The target, a cytosolic protein from Bacillales (possibly one domain of it): MTIKTVFDVQQLLKKFGAFIYVGNRKASLEMMATEIKELFDHQLIETNDYAAARLVLLGAIREEENGGIGVWLKN

The starting nanobody: EVQLVESGGGLVQPGGSLTLSCAASGFTVSSKWMAWYRQAPGKKRELVAFILIDDSKNYMDSVKGRFTISRDNAKNSVYLQMNSLRAEDTAVYYCAASGGSRRPLSWGQGTLVTVSS

Computed backbone of the complex, before any changes:
Amino acid sequence: MTIKTVFDVQQLLKKFGAFIYVGNRKASLEMMATEIKELFDHQLIETNDYAAARLVLLGAIREEENGGIGVWLKN
Amino acid sequence: EVQLVESGGGLVQPGGSLTLSCAASGFTVSSKWMAWYRQAPGKKRELVAFILIDDSKNYMDSVKGRFTISRDNAKNSVYLQMNSLRAEDTAVYYCAASGGSRRPLSWGQGTLVTVSS
Repeated sequence: MTIKTVFDVQQLLKKFGAFIYVGNRKASLEMMATEIKELFDHQLIETNDYAAARLVLLGAIREEENGGIGVWLKN
Repeated sequence: EVQLVESGGGLVQPGGSLTLSCAASGFTVSSKWMAWYRQAPGKKRELVAFILIDDSKNYMDSVKGRFTISRDNAKNSVYLQMNSLRAEDTAVYYCAASGGSRRPLSWGQGTLVTVSS
């Protein structure tokens, strides 16, 4: 699975029944990061997928902290 | 309350087969991803196989082609069919289910599989 966007992380989480959809974008990204870490800790995703998802999510969280510049996330 | 009860473990010779069962209560097995883990003495618990809500399945490399995970919604149960067993498969096998967002996994008490001559 190629993980390059927040949407890709959402699709991965959906396969595990985790539907992260709240009205606050930063809170949603943080919940996604928590869910991804739990999947990795339980060996349900491999290191390469975890590393890619972590980079995408941390980058998106940082963009939200900087006032949303470059916010082009899909739902 | 969520409960998972494993059964089907036992002593088997190399090359033999066993079927492990995991009976669930307190939730519907089709509503969550479900998994089998195993833990040999002195080793960390490792994932063996999992089945997703859409019925897609995944296996660790050393068991691919020998083990099959399946779900029976009518019996609210998950199974692990283990064929061509090897000594390295000796472990306590645990059934696990997603606990939901930010919740710990639900675990059974385990069933012992011993593969020995």

The site was largely helical. Nanobody residues W33 (CDR1), F50 and L52 (CDR2) gathered around target F16, with W33 and F50 also covering target L44. Framework residues Y37, R45 and L47 met the target's H42 to L44 stretch, and CDR3 reached target E35 and H42. Numbering is sequential along each chain, and residues belong to the nanobody unless marked as the target's.

Every structure and effect here came from a computational prediction, not a measurement. Each design was made from the parent sequence, meaning the best one so far.

## Design 1: F50Y/L52F/S101H/R102Y

F50 and L52 had rested on target F16, while S101 and R102 hydrogen-bonded to target E35. The variant was predicted to perform worse than the parent sequence. It could not be placed reliably, so crowding by the larger side chains was only a guess.

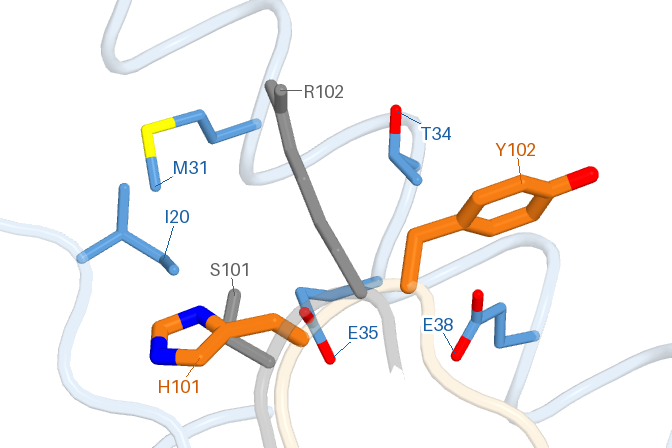
S101H/R102Y overlaid on the parent pose near target M31, E35 and E38, with old side chains gray, new ones orange and target residues blue. These views use one predicted model apiece and draw its polar contacts as dashes; the text goes by what most predictions agree on, which may be fewer bonds.

## Design 2: F50N/S101N/R102G/R103S

F50 had covered target F16 and L44, S101 and R102 had bonded to target E35, and R103 had grazed target E38. Predicted binding was lower. No dependable pose emerged, though a small polar asparagine would plausibly cover the hydrophobic patch poorly.

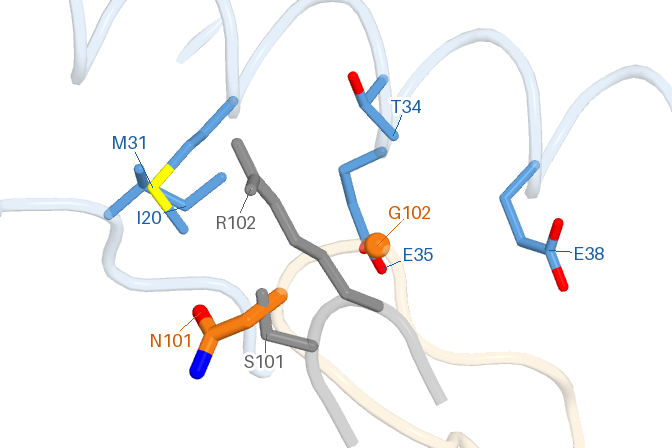
S101N/R102G near target M31, E35 and E38.

## Design 3: W33E/S101G

W33 had lain against target F16 and L44, and S101 had bonded to target E35. The pair was a large loss for predicted binding. The model found no convincing arrangement, perhaps because a charge had replaced a broad ring beside nonpolar residues.

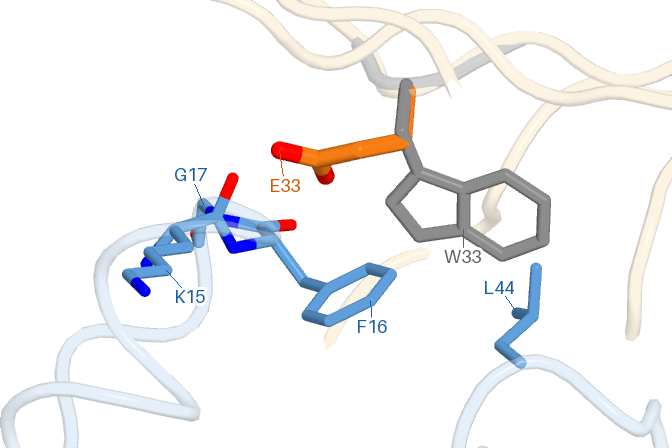
W33E overlaid on the parent pose beside target F16 and L44.

## Design 4: W33F/I53V/S101G/P104S

W33 had covered target F16 and L44, I53 had brushed target K15 and G17, S101 had bonded to target E35, and P104 had lacked a regular partner. The set was computed to be neutral for binding and was not kept.

F33 retained both packing partners, suggesting that another aromatic could serve. V53 packed against target K15 and bonded to it backbone to backbone, while G101 lost its bond, so gains and losses may have cancelled.

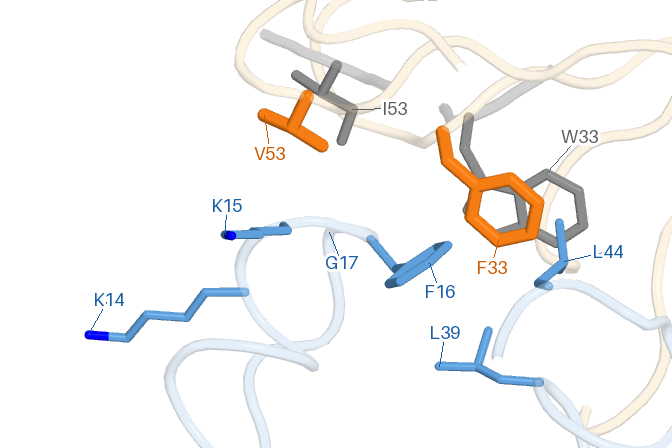
W33F/I53V with target K15, F16 and L44.

## Design 5: W33I/R102H

W33 had sat on target F16 and L44, and the R102 backbone had bonded to target E35. In the model, this variant performed far worse than the parent sequence and had no reliable placement. If position 33 was responsible, hydrophobicity alone was insufficient, since isoleucine lacks a flat ring face.

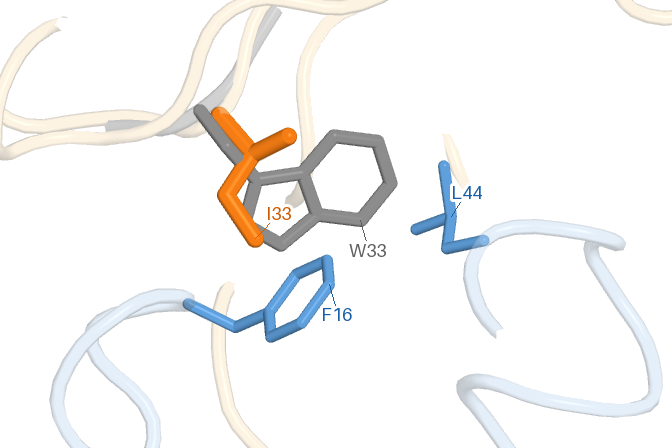
W33I beside target F16 and L44.

## Design 6: I53T/L105I

I53 had only skimmed target K15 and G17, and L105 had leaned on target H42. Predicted binding was higher, and this became the parent sequence.

T53 hydrogen-bonded to the backbone of target K14 and K15, and also made packing contact and a backbone-to-backbone bond with the latter. I105 stayed on target H42, while W33 gained a backbone bond to target F16 and contact with target L39. Threonine's hydroxyl probably suited the exposed backbone, although neither mutation was tested alone.

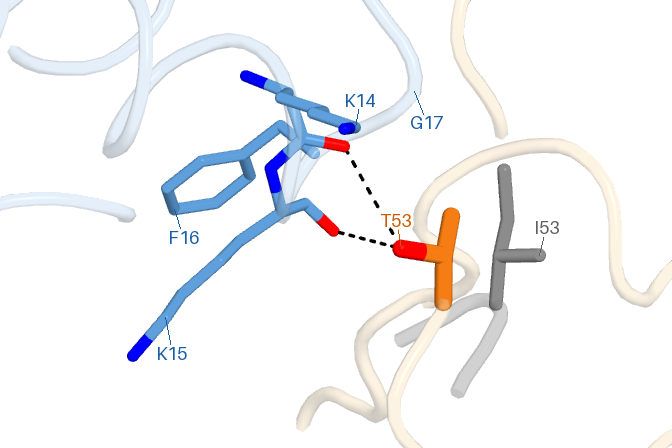
I53T with target K14, K15, F16 and G17.

## Design 7: R102L/R103L

In the new parent sequence, R102 had rested on target M31 and R103 had made no lasting contact. The pair was modelled as binding-neutral and was dropped. L102 touched target M31 and T34 and bonded to target E35 through its backbone, while L103 stayed free. Neither positive charge seemed essential.

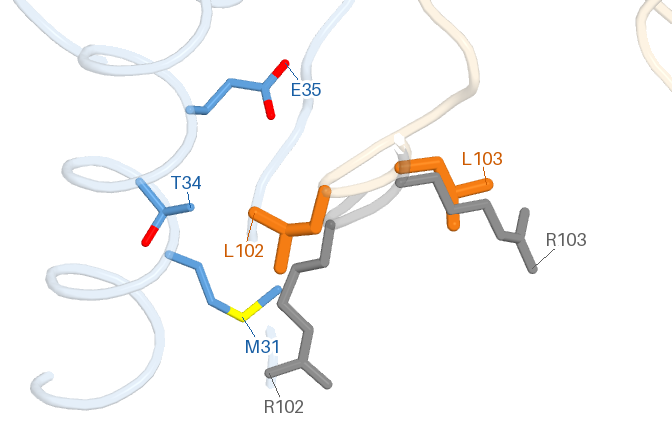
R102L/R103L with target M31, T34 and E35.

## Design 8: S31A/F50E/S101K/R102K

F50 had covered target F16 and L44, R102 had met target M31, and both serines had made only glancing contacts. The set was predicted to be strongly unfavorable for binding. No trustworthy pose remained, and the cost of burying a carboxylate at position 50 was one likely contributor.

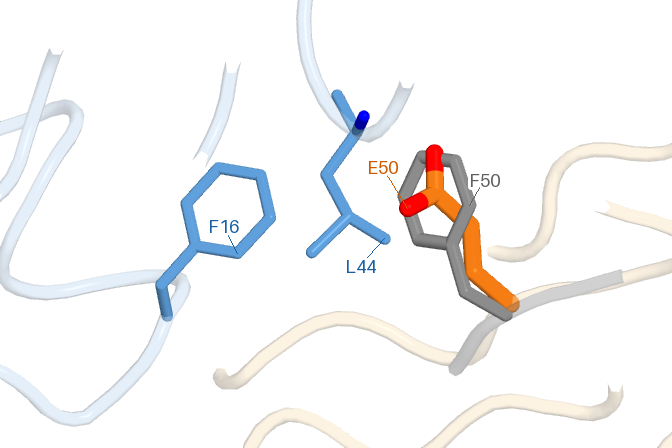
F50E overlaid on the parent pose beside target F16 and L44.

## Design 9: S31D/K32A

Both old residues had grazed target G17, and K32 also target F16. The variant was predicted to perform on par with the parent sequence, which stayed in place. D31 and A32 remained peripheral, probably explaining the tolerance. Elsewhere, S101 picked up target A18 and W33 lost target L39.

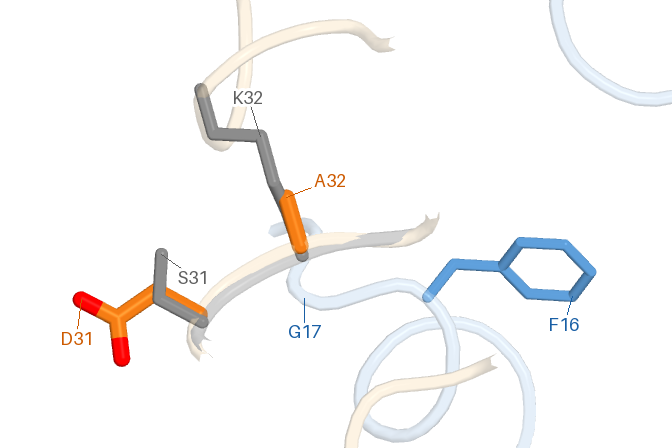
S31D/K32A near target F16 and G17.

## Design 10: S101G/R102L/R103L/I105Q

S101 had brushed target M31 and E35, R102 had rested on target M31, R103 had been free, and I105 had leaned on target H42. Computed binding was much lower, with no settled pose. Because the other mutations had appeared in neutral designs 4 and 7, suspicion fell on the polar Q105, though a combined effect was possible.

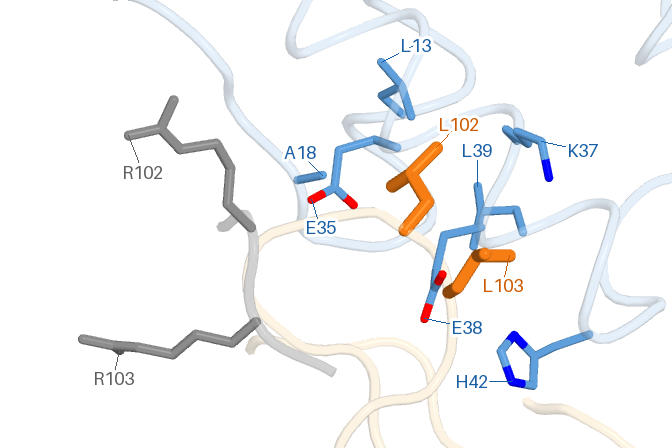
R102L/R103L overlaid on the parent pose with target E35, E38 and H42.

## Design 11: S31D/R102L

S31 had skimmed target G17, and R102 had lain against target M31. The pair was binding-neutral in the prediction and was not carried forward. D31 kept the light contact and L102 repeated its interactions from design 7, again suggesting permissive positions.

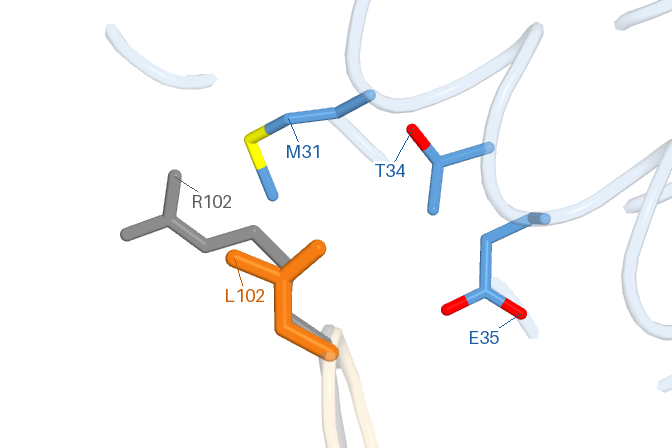
R102L with target M31, T34 and E35.

## Design 12: F50L/T53E

F50 had covered target F16 and L44, and T53 had bonded to the backbone of target K14 and K15. The pair was unfavorable for modelled binding.

L50 kept both partners, but E53 lost the hydrogen bonds and merely grazed target G17. W33 lost the contacts gained in design 6, and L52 came off target K15. Glutamate's longer, charged side chain probably could not stand in for the hydroxyl, though the smaller L50 may also have mattered.

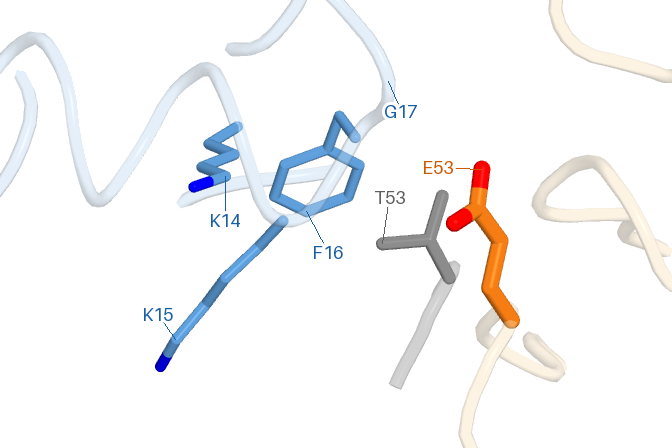
T53E with target K14, K15, F16 and G17.

## Design 13: W33R/I105L

W33 had contacted target F16, L39 and L44, and I105 had touched target H42. The variant was expected to perform far worse than the parent sequence, and its position was unresolved. L105 had been accommodated in the starting nanobody, so arginine on the hydrophobic patch was the likelier cause.

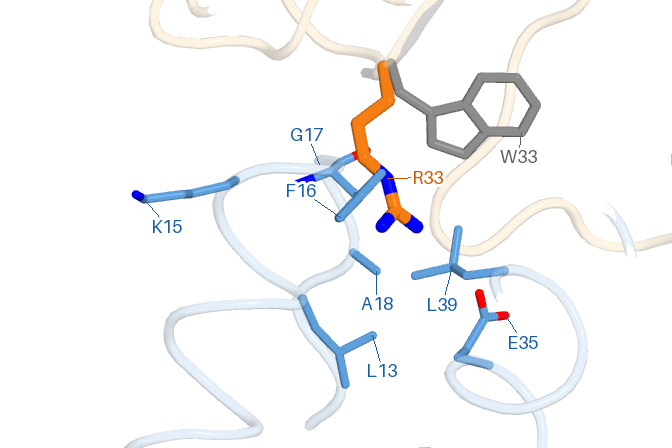
W33R overlaid on the parent pose near target F16 and L39.

## Design 14: S31G/K32Q/F50M/T53R

S31 and K32 had brushed target G17, F50 had covered target F16 and L44, and T53 had bonded to target K14 and K15. Modelled binding was lower.

M50 kept both partners. R53 still bonded to the target backbone, but lost the side-chain bond to target K15 and packed on target G17 instead. W33 again lost its added contacts, suggesting that the longer, flexible side chains seated the loops less well.

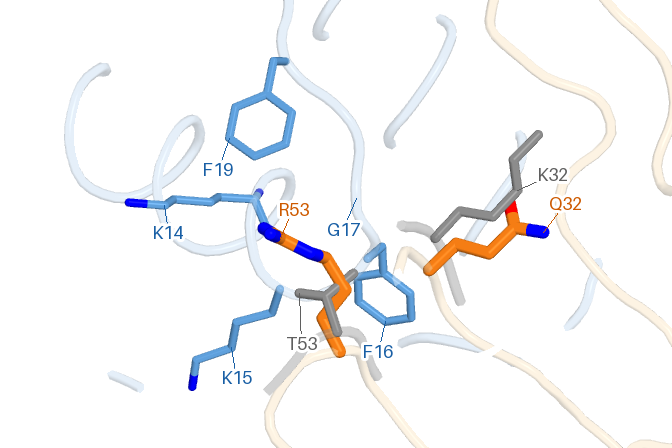
K32Q/T53R near target K14, K15, F16 and G17.

## Design 15: F50R/L52G/R102F/P104A

F50 and L52 had shared target F16, R102 had met target M31, and P104 had grazed target E38. The set was a large computed loss for binding. There was no reliable pose to inspect, but adding a charge at 50 and removing the side chain at 52 plausibly dismantled the hydrophobic contact.

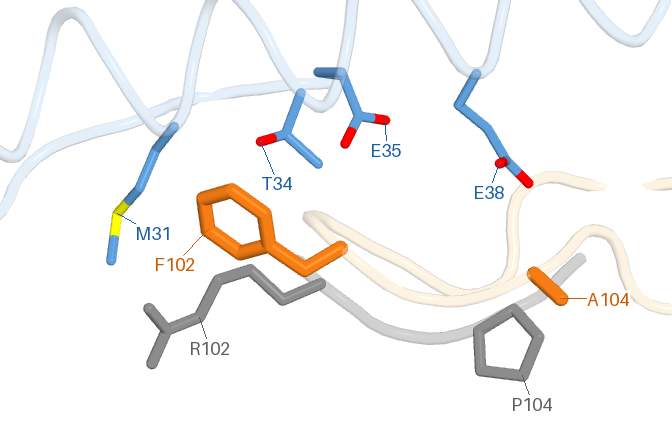
R102F/P104A with target M31, T34, E35 and E38.

## Design 16: K32A/W33R/R102L/P104S

W33 had covered target F16, L39 and L44, R102 had touched target M31, and K32 and P104 had been marginal. The set was predicted to be highly unfavorable for binding and gave no dependable complex. All but W33R had appeared in neutral designs, which pointed toward the lost ring.

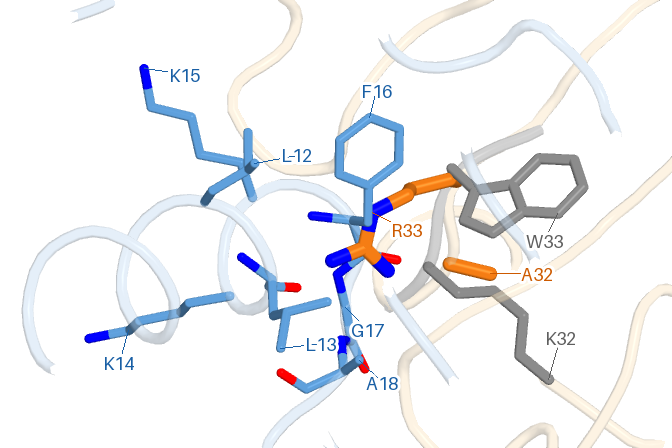
K32A/W33R overlaid on the parent pose near target K15, F16 and G17.

## Design 17: W33L/A35D/L52G/I105N

W33 and L52 had pressed against target F16 and I105 against target H42, while A35 had no consistent contact. The variant performed far worse than the parent sequence in the prediction, with no clear placement. Three packing residues had shrunk or turned polar, and a charge had been added, so the cause could not be isolated.

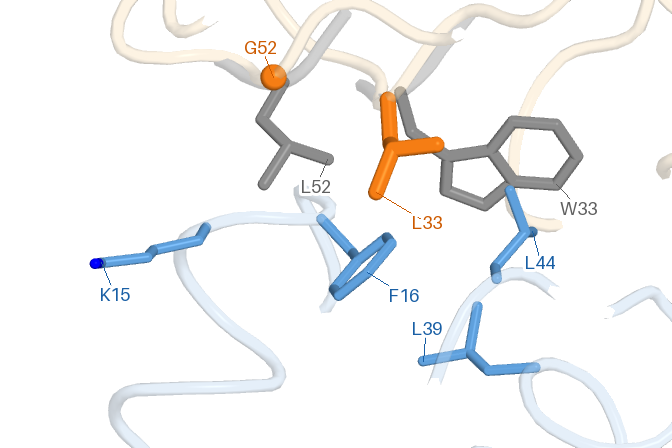
W33L/L52G overlaid on the parent pose with target K15, F16, L39 and L44.

## Design 18: W33L/P104K

W33 had spanned target F16, L39 and L44, whereas P104 had only skimmed target E38. Predicted binding was much lower, and the pose was uncertain. As in design 5, an aliphatic residue seemed a poor substitute for the ring, although K104 could have contributed.

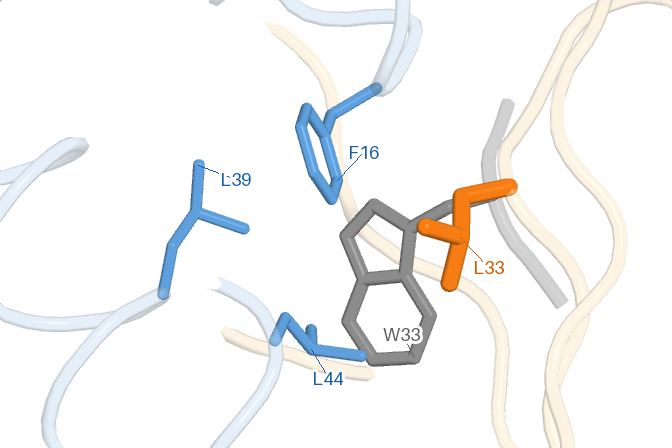
W33L beside target F16, L39 and L44.

## Design 19: K32A/K57T/S98G/R103L

K32 had brushed target F16 and G17, and the other three had made no lasting contact. The set was a large gain for predicted binding and became the parent sequence.

Of the new residues, only G98 even grazed the target, at F16. However, S101 now bonded to target E35 through both side chain and backbone, and R102 bonded to the backbone of target G17, while W33 gave up its contacts from design 6. Glycine may have let CDR3 settle differently, but the contacts did not reveal which mutation mattered.

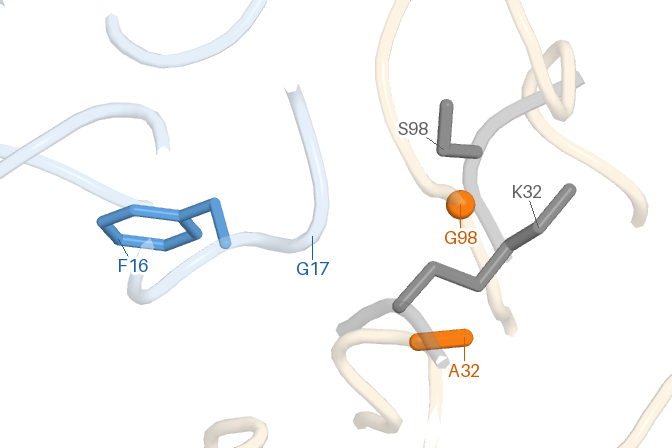
K32A/S98G near target F16 and G17.

## What the predictions favored

Design 19 was the best overall, with far better predicted binding than the start, and carried K32A/I53T/K57T/S98G/R103L/L105I: EVQLVESGGGLVQPGGSLTLSCAASGFTVSSAWMAWYRQAPGKKRELVAFILTDDSTNYMDSVKGRFTISRDNAKNSVYLQMNSLRAEDTAVYYCAAGGGSRLPISWGQGTLVTVSS

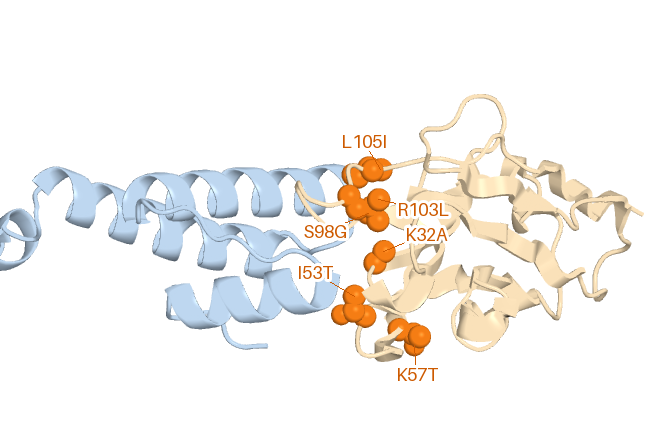
The final complex, with the target pale blue, the nanobody pale orange and side chains that differ from the start as orange spheres.

The predictions favored a hydrophobic cover over target F16 and L44, built from an aromatic at 33, phenylalanine at 50 and leucines at 47 and 52. Around it, they favored a small hydroxyl residue at 53 for the backbone of target K14 and K15, serine at 101 for target E35, and an aliphatic residue at 105 against target E38 and H42. Framework residues Y37, R45 and W107 completed the interface at target H42 and Q43.

Positions 31, 32, 102 and 103 tolerated change, and the largest predicted gain came from mutations outside the main contacts. Since mutations always came in groups, the things to avoid were inferred from recurring patterns: every design with a nonaromatic residue at 33, a replacement for F50 or L52, a long charged residue at 53, or a polar one at 105 was predicted to bind less well.